Q: The target is an archaeal Lrp/AsnC family transcriptional regulator, possibly just one domain of it: MIEAFVLLTLEVDKVEKVLKEIKKKIPEVKEAKGVTGPYDAIVRIEAPDLKELTRRIVSDIYKIDGVIDTTTAIVIESADD

The starting design is a 94-residue minibinder: SNEIERGLREARDLFRELLAAVERRGDATERDRSFIRSGIEAAENALRNGEVLPAVFVNETALNFLQAIYRGDPRVDALIDELYRVVARLAAAQ

Computed backbone of the complex, before any changes:
Amino acid sequence: MIEAFVLLTLEVDKVEKVLKEIKKKIPEVKEAKGVTGPYDAIVRIEAPDLKELTRRIVSDIYKIDGVIDTTTAIVIESADD
Amino acid sequence: SNEIERGLREARDLFRELLAAVERRGDATERDRSFIRSGIEAAENALRNGEVLPAVFVNETALNFLQAIYRGDPRVDALIDELYRVVARLAAAQ
Repeated sequence: MIEAFVLLTLEVDKVEKVLKEIKKKIPEVKEAKGVTGPYDAIVRIEAPDLKELTRRIVSDIYKIDGVIDTTTAIVIESADD
Repeated sequence: SNEIERGLREARDLFRELLAAVERRGDATERDRSFIRSGIEAAENALRNGEVLPAVFVNETALNFLQAIYRGDPRVDALIDELYRVVARLAAAQ
């Protein structure tokens, strides 16, 4: 299992719409939240491998109206373990 | 094109070298190996189906992960640096 955070740059006024669509369409998404800072939203995804993660990002998330760009950070270490 | 196909074969072969280098360390996890194998498989799939963008994404993501894990290993660092150059050329050519 791979855990990743996908950092989204979104069109103005599209944050709620995009987040709802992501949660509805992509079962691997565990959290999807609008945030302050240099990005507009953060999405936490769990996938069995990099192939499935890539498919969700490239084929699904990028195609949602309002998504300008994504940046993916793979979890390598967790303080909870 | 011949440039794209050459780049994909080069990436595949370099990821295979990376796997061998990581295995020689003796401390690779199954997660580490899975990322490297994904890089190999993505290049192979793109050679078959022509879908270069997914291969570029997988290769870059795998390299970012491995670079974080194996920072400071001269052999692994050298292979990762060469792979970044190959993948950047693929991204620019498509």

Where do they meet?

A: Binder helices 2 and 3 cover a largely hydrophobic surface. It includes target L50, T54, I57 and V58 on a helical stretch, I2 and I74 on strands, and I76 in a loop. All structures and binding effects described here are computed predictions, with no laboratory measurement behind them.

Q: With the starting design as the baseline, what does F57E do? Binder F57, on helix 3, rests against target T54, I57 and V58.

A: It is predicted to weaken binding and is not kept. No reliable pose emerges, but a charged carboxylate probably suits this greasy patch poorly.

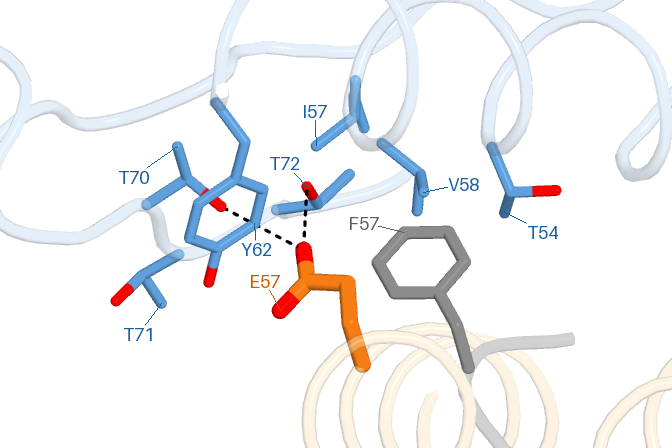
F57E near target T54, I57 and V58, with the old side chain gray, the new one orange and target residues blue. These views use one predicted model apiece and draw its polar contacts as dashes; the text counts only contacts that most of the models share.

Q: Binder F65, further along helix 3, contacts target I74 and I76. What about F65Y?

A: Predicted affinity rises, and this design becomes the baseline. Tyrosine keeps the contact with target I76, though not I74. Its hydroxyl may suit a partly exposed edge, but the contacts do not explain the gain.

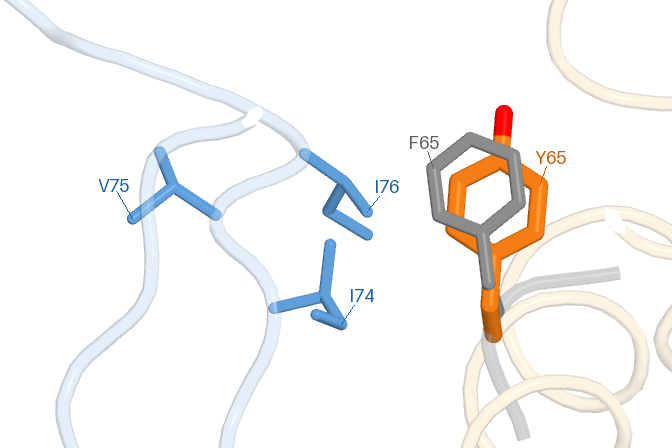
F65Y beside target I74, V75 and I76.

Q: On helix 2, binder S38 lies against target L50. How does S38I fare?

A: It is inferior by the score, so serine stays. Isoleucine also touches target L50, but binder V58 loses its own contact there. The branched side chain may crowd its neighbor.

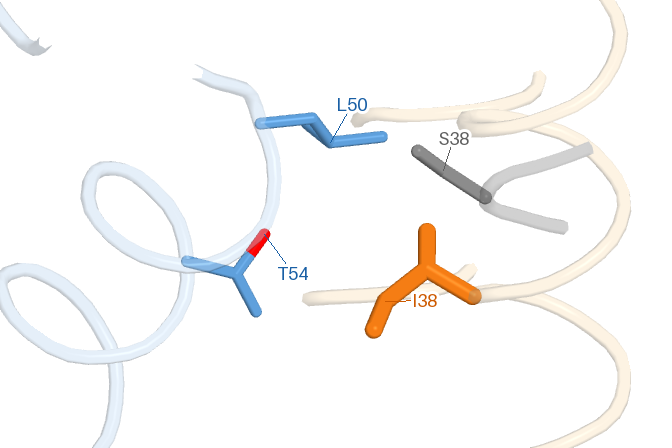
S38I with target L50 and T54.

Q: Binder R31, also on helix 2, hydrogen-bonds to the backbone of target V75. What follows from R31M?

A: Predicted affinity falls, and arginine is retained. Methionine only grazes target M1 and cannot donate a side-chain hydrogen bond, which likely accounts for the loss.

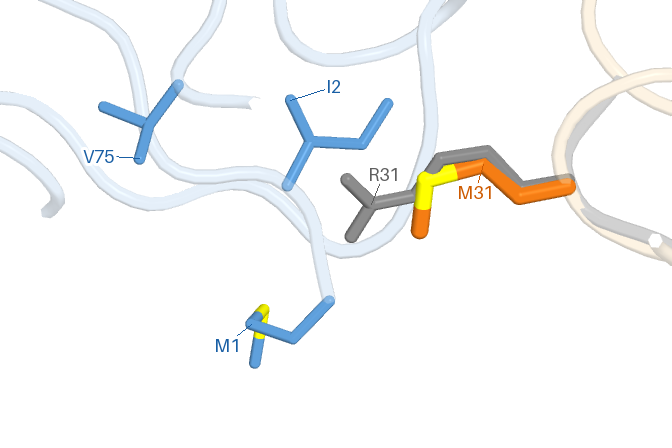
R31M near target M1, I2 and V75.

Q: In the baseline, binder F57 touches target T54, I57, V58 and T72. What does F57I do?

A: It is predicted to strengthen binding and is carried forward. Isoleucine sits against target T54, I57 and Y62. Binder T61 gains contact with target T72, binder N64 hydrogen-bonds to that residue's backbone, and binder Y65 reaches target I74, while binder S38 eases away from target L50. A smaller hydrophobic side chain may let helix 3 settle closer to the target strand.

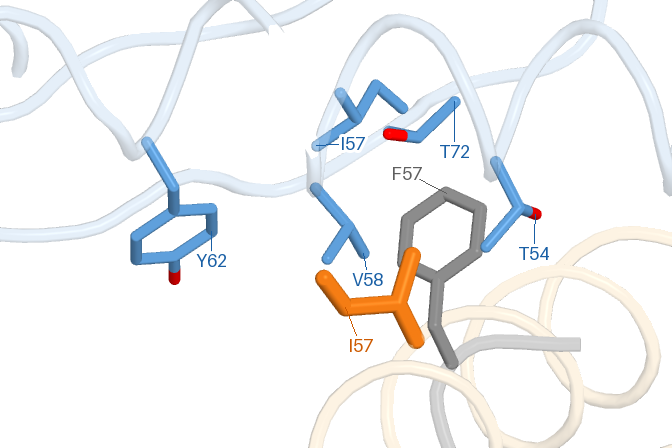
F57I among target T54, I57, V58, Y62 and T72.

Q: Binder E41, on helix 2, only brushes target K51. What happens with E41N?

A: Predicted affinity falls sharply, and the baseline stands. The design has no dependable pose. Losing a negative charge near the lysine could matter, although so light a contact hardly explains the size of the drop.

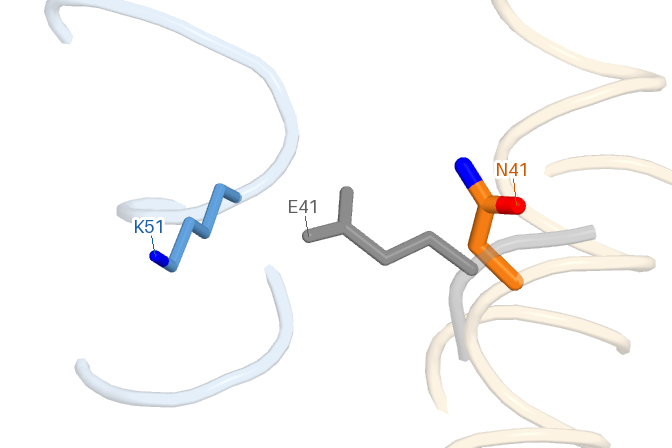
E41N beside target K51.

Q: How about S38K+I57F+D77E? Binder S38 skims target L50, binder I57 meets target T54, I57 and Y62, and binder D77, on helix 4, has no lasting target contact.

A: This design is far inferior by the score and is dropped. It cannot be placed on the target with confidence. The lysine might repel target K51, and phenylalanine reverses a favorable replacement, but their effects cannot be separated.

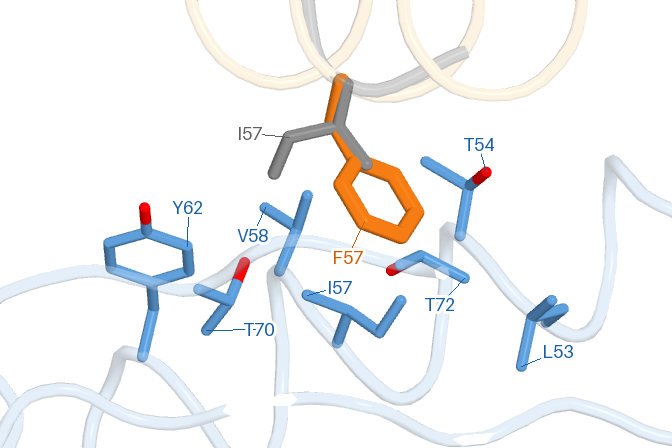
I57F, overlaid on the baseline's pose, near target T54, I57, V58 and Y62.

Q: And S38M alone, at that serine skimming target L50?

A: Predicted affinity is essentially unchanged, so the baseline keeps serine. Methionine lies against target L50 and K51, and binder I57 picks up target V58. The cost of ordering a flexible side chain may cancel the added contact.

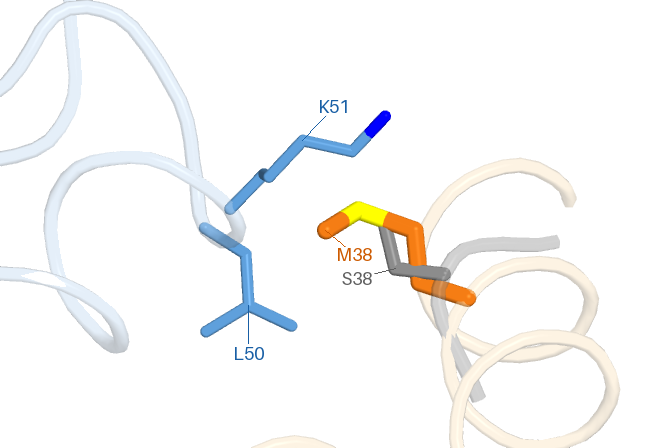
S38M with target L50 and K51.

Q: Binder V58, on helix 3, sits against target L50 and T54. What does V58L do?

A: It is predicted to strengthen binding greatly, giving a new baseline. Leucine touches the same target residues. Its longer reach may fill the space better, and it generally favors a helix more than valine does.

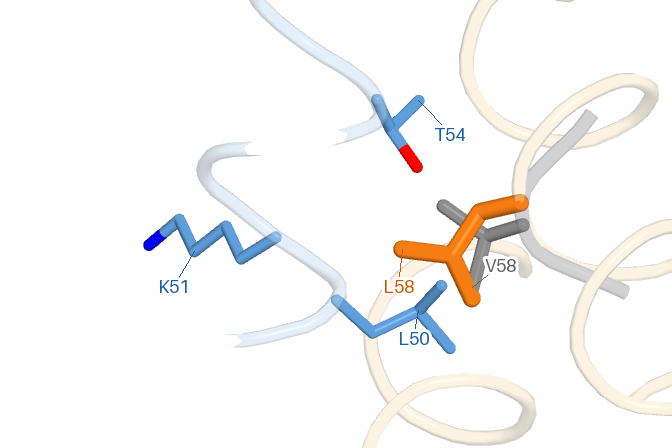
V58L beside target L50, K51 and T54.

Q: What about L19R+S38D+A91K? Binder L19 on helix 1 and A91 on helix 4 make no consistent target contact, and binder S38 still grazes target L50.

A: Predicted affinity rises, and all three replacements enter the baseline. Binder D38 forms a salt bridge with target K51. Binder K91 forms another with target D69 and hydrogen-bonds to the backbone of target T70, while binder R19 stays off the interface. Binder I57, L58 and N64 also gain contacts with target V58, K51 and T71, respectively. Charge pairing around the hydrophobic patch plausibly helps, though no single replacement can take the credit.

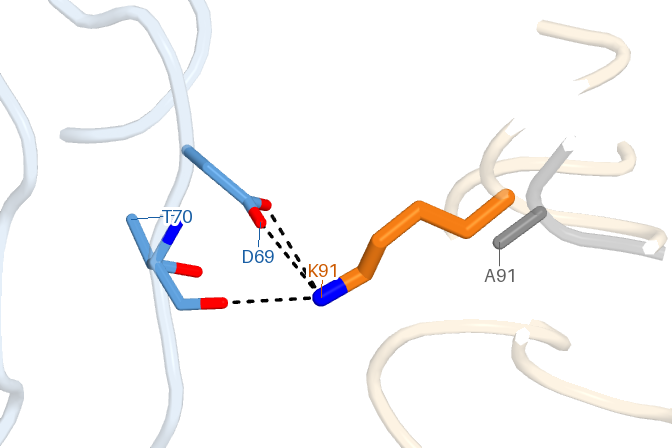
A91K with target D69 and T70.

Q: Binder A62, on helix 3, lies just within reach of target L50. How does A62W fare?

A: It is predicted to weaken binding severely, so alanine stays. Tryptophan presses on target L50 and binder F35 gains target I74, but binder R31 loses its hydrogen bond, which in this baseline goes to the backbone of target M1. The large ring may wedge the surfaces out of alignment.

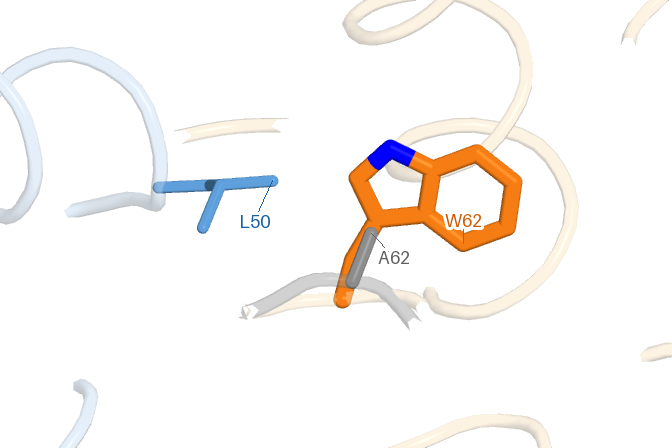
A62W next to target L50.

Q: What does E41G+L58V+T61Y do? Binder E41 now forms a salt bridge with target K51. On helix 3, binder L58 touches target L50, K51 and T54, and binder T61 touches target L50, T72 and I74.

A: Predicted affinity falls steeply, and none is kept. Tyrosine retains threonine's partners, adds target L53 and I57, and hydrogen-bonds to target T72. However, glycine gives up the salt bridge, and binder L53 loses target V58 and Y62. Valine by itself is much less favorable than leucine at binder position 58, so the tyrosine's own effect is unclear.

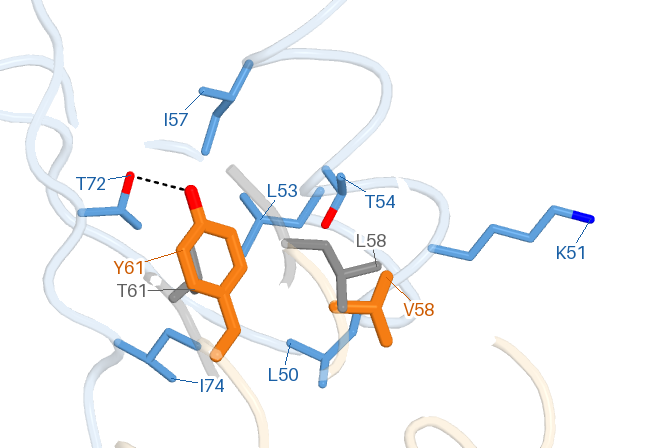
T61Y and L58V among target L50, L53, T54, I57, T72 and I74.

Q: And E41D+E60R+K91Y? Binder E41 pairs with target K51, binder E60 on helix 3 hydrogen-bonds to target T71, and binder K91 engages target D69 and T70.

A: The design is inferior by the score, leaving the baseline in place. Aspartate keeps the bridge to target K51, arginine pairs with target D69, and tyrosine hydrogen-bonds to target Y62 and D69. The bonds to target T70 and T71 disappear, including the one from binder N64, which may outweigh the gains.

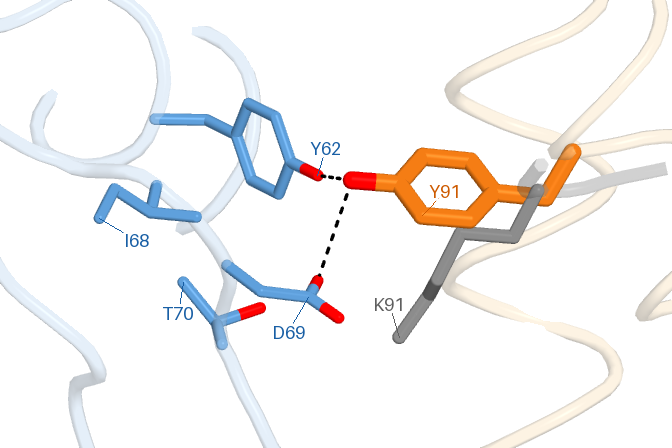
K91Y near target Y62, D69 and T70.

Q: On helix 3, binder L53 covers target V58 and Y62, binder I57 contacts target T54, I57, V58 and Y62, and binder E60 bonds to target T71. What comes of L53V+I57L+E60L?

A: Together they are predicted to weaken binding and are set aside. Binder V53 retains only target Y62, binder L57 shifts to target V58, S59 and Y62, and binder L60 has no stable partner. Binder N64 and K91 also lose their hydrogen bonds to target T71 and T70. Both the shifted packing and the lost bonds could contribute.

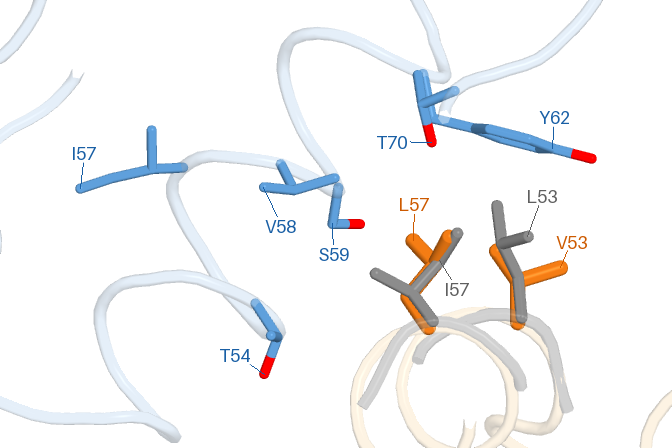
I57L and L53V near target T54, I57, V58, S59 and Y62.

Q: Back at binder A62, in light contact with target L50, what does A62K do?

A: It is far inferior by the score, and the baseline keeps alanine. Lysine lies against target L50 and binder F35 gains target I74. However, binder R31 loses its bond to target M1, binder F35 leaves target I2, and binder D38 no longer nestles against target K51. Since tryptophan fares similarly despite its different chemistry, bulk is the likely problem.

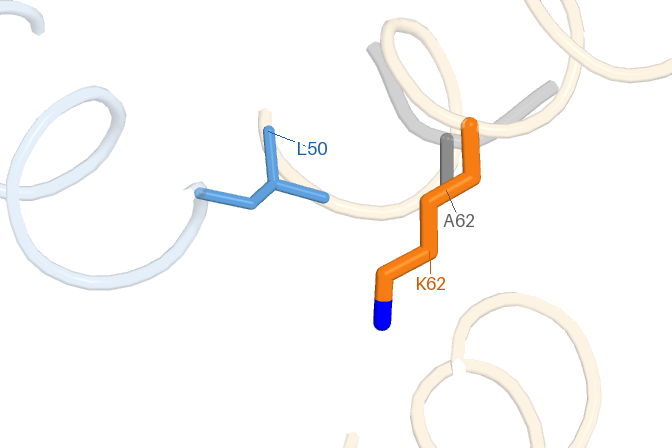
A62K next to target L50.

Q: What about G7L+P54Y+A62V? Binder G7 on helix 1 has no regular target contact, binder P54 on helix 3 rests on target V58, and binder A62 brushes target L50.

A: Predicted affinity falls, so the baseline holds. Tyrosine contacts target T54, R55 and V58 and hydrogen-bonds to the backbone of target K51. Leucine remains off the interface, and valine still only brushes target L50. Despite a new salt bridge from binder E51 to target R55, binder R31 and F35 lose target M1 and I2. Gains at one end of the site may come at the other end's expense.

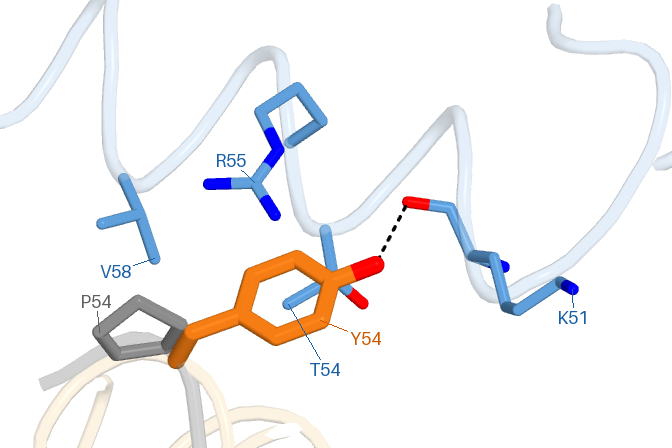
P54Y with target K51, T54, R55 and V58.

Q: How does R31H+P54R+N64Y fare? Binder R31 bonds to the backbone of target M1, and binder P54 touches target V58. Binder N64, on helix 3, hydrogen-bonds to target T71 and the backbone of target T72.

A: It is predicted to weaken binding greatly and is not adopted. Arginine contacts target R55 and V58 and bonds to the backbone of target K51. Histidine merely grazes target I2, tyrosine leans on target T71 without asparagine's hydrogen bonds, and binder F35 loses target I2. The missing bonds at binder positions 31 and 64 probably matter, but the replacements cannot be judged separately.

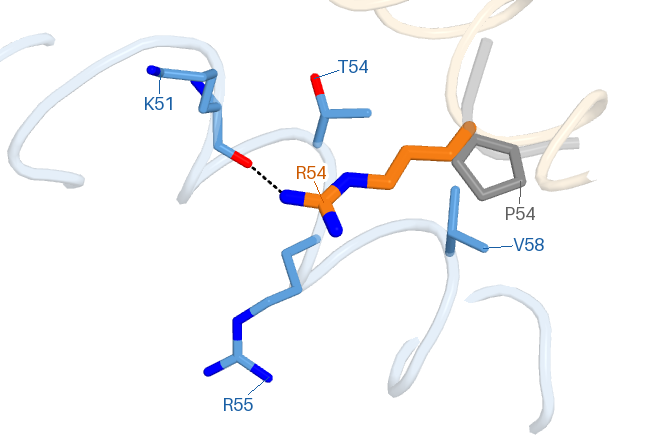
P54R with target K51, T54, R55 and V58.

Q: Which design is best overall?

A: The baseline carrying L19R+S38D+F57I+V58L+F65Y+A91K is far superior to the start by the score, and its interface is predicted with confidence. Its sequence is: SNEIERGLREARDLFRELRAAVERRGDATERDRSFIRDGIEAAENALRNGEVLPAVILNETALNYLQAIYRGDPRVDALIDELYRVVARLKAAQ

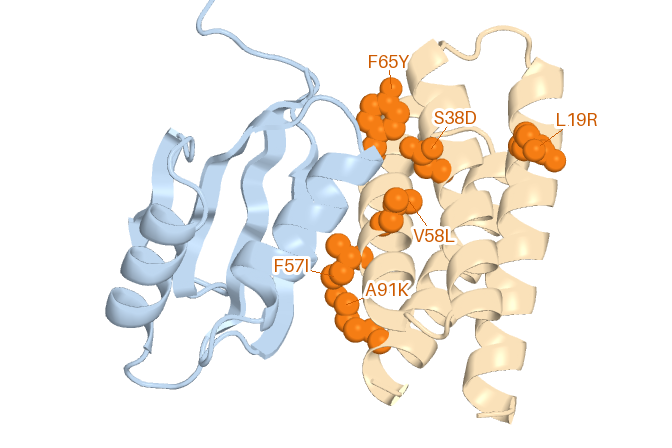
The final complex, with the target pale blue, the binder pale orange and side chains that differ from the start as orange spheres.

Q: What does this target want from a binder?

A: The predictions favor medium-sized aliphatic side chains at the center of helix 3: binder I57 against target T54, I57, V58 and Y62, and especially binder L58 against target L50, K51 and T54. Binder F35, L53, P54 and T61 extend this packing, and tyrosine is preferred to phenylalanine at binder position 65, beside target I74 and I76.

Around that core, they favor matched polar partners. Binder D38 and E41 pair with target K51, and binder K91 with target D69, although the benefit of D38 and K91 is seen only in combination. Binder R31 bonds to the target backbone, and binder E60 and N64 bond to the strand at target T71 and T72.

They disfavor glutamate at binder position 57, isoleucine at 38, bulky side chains at 62, and loss of the arginine at 31 or the acid at 41. Extra contacts alone are a poor guide, since several designs gain them while losing existing ones and fall in predicted affinity.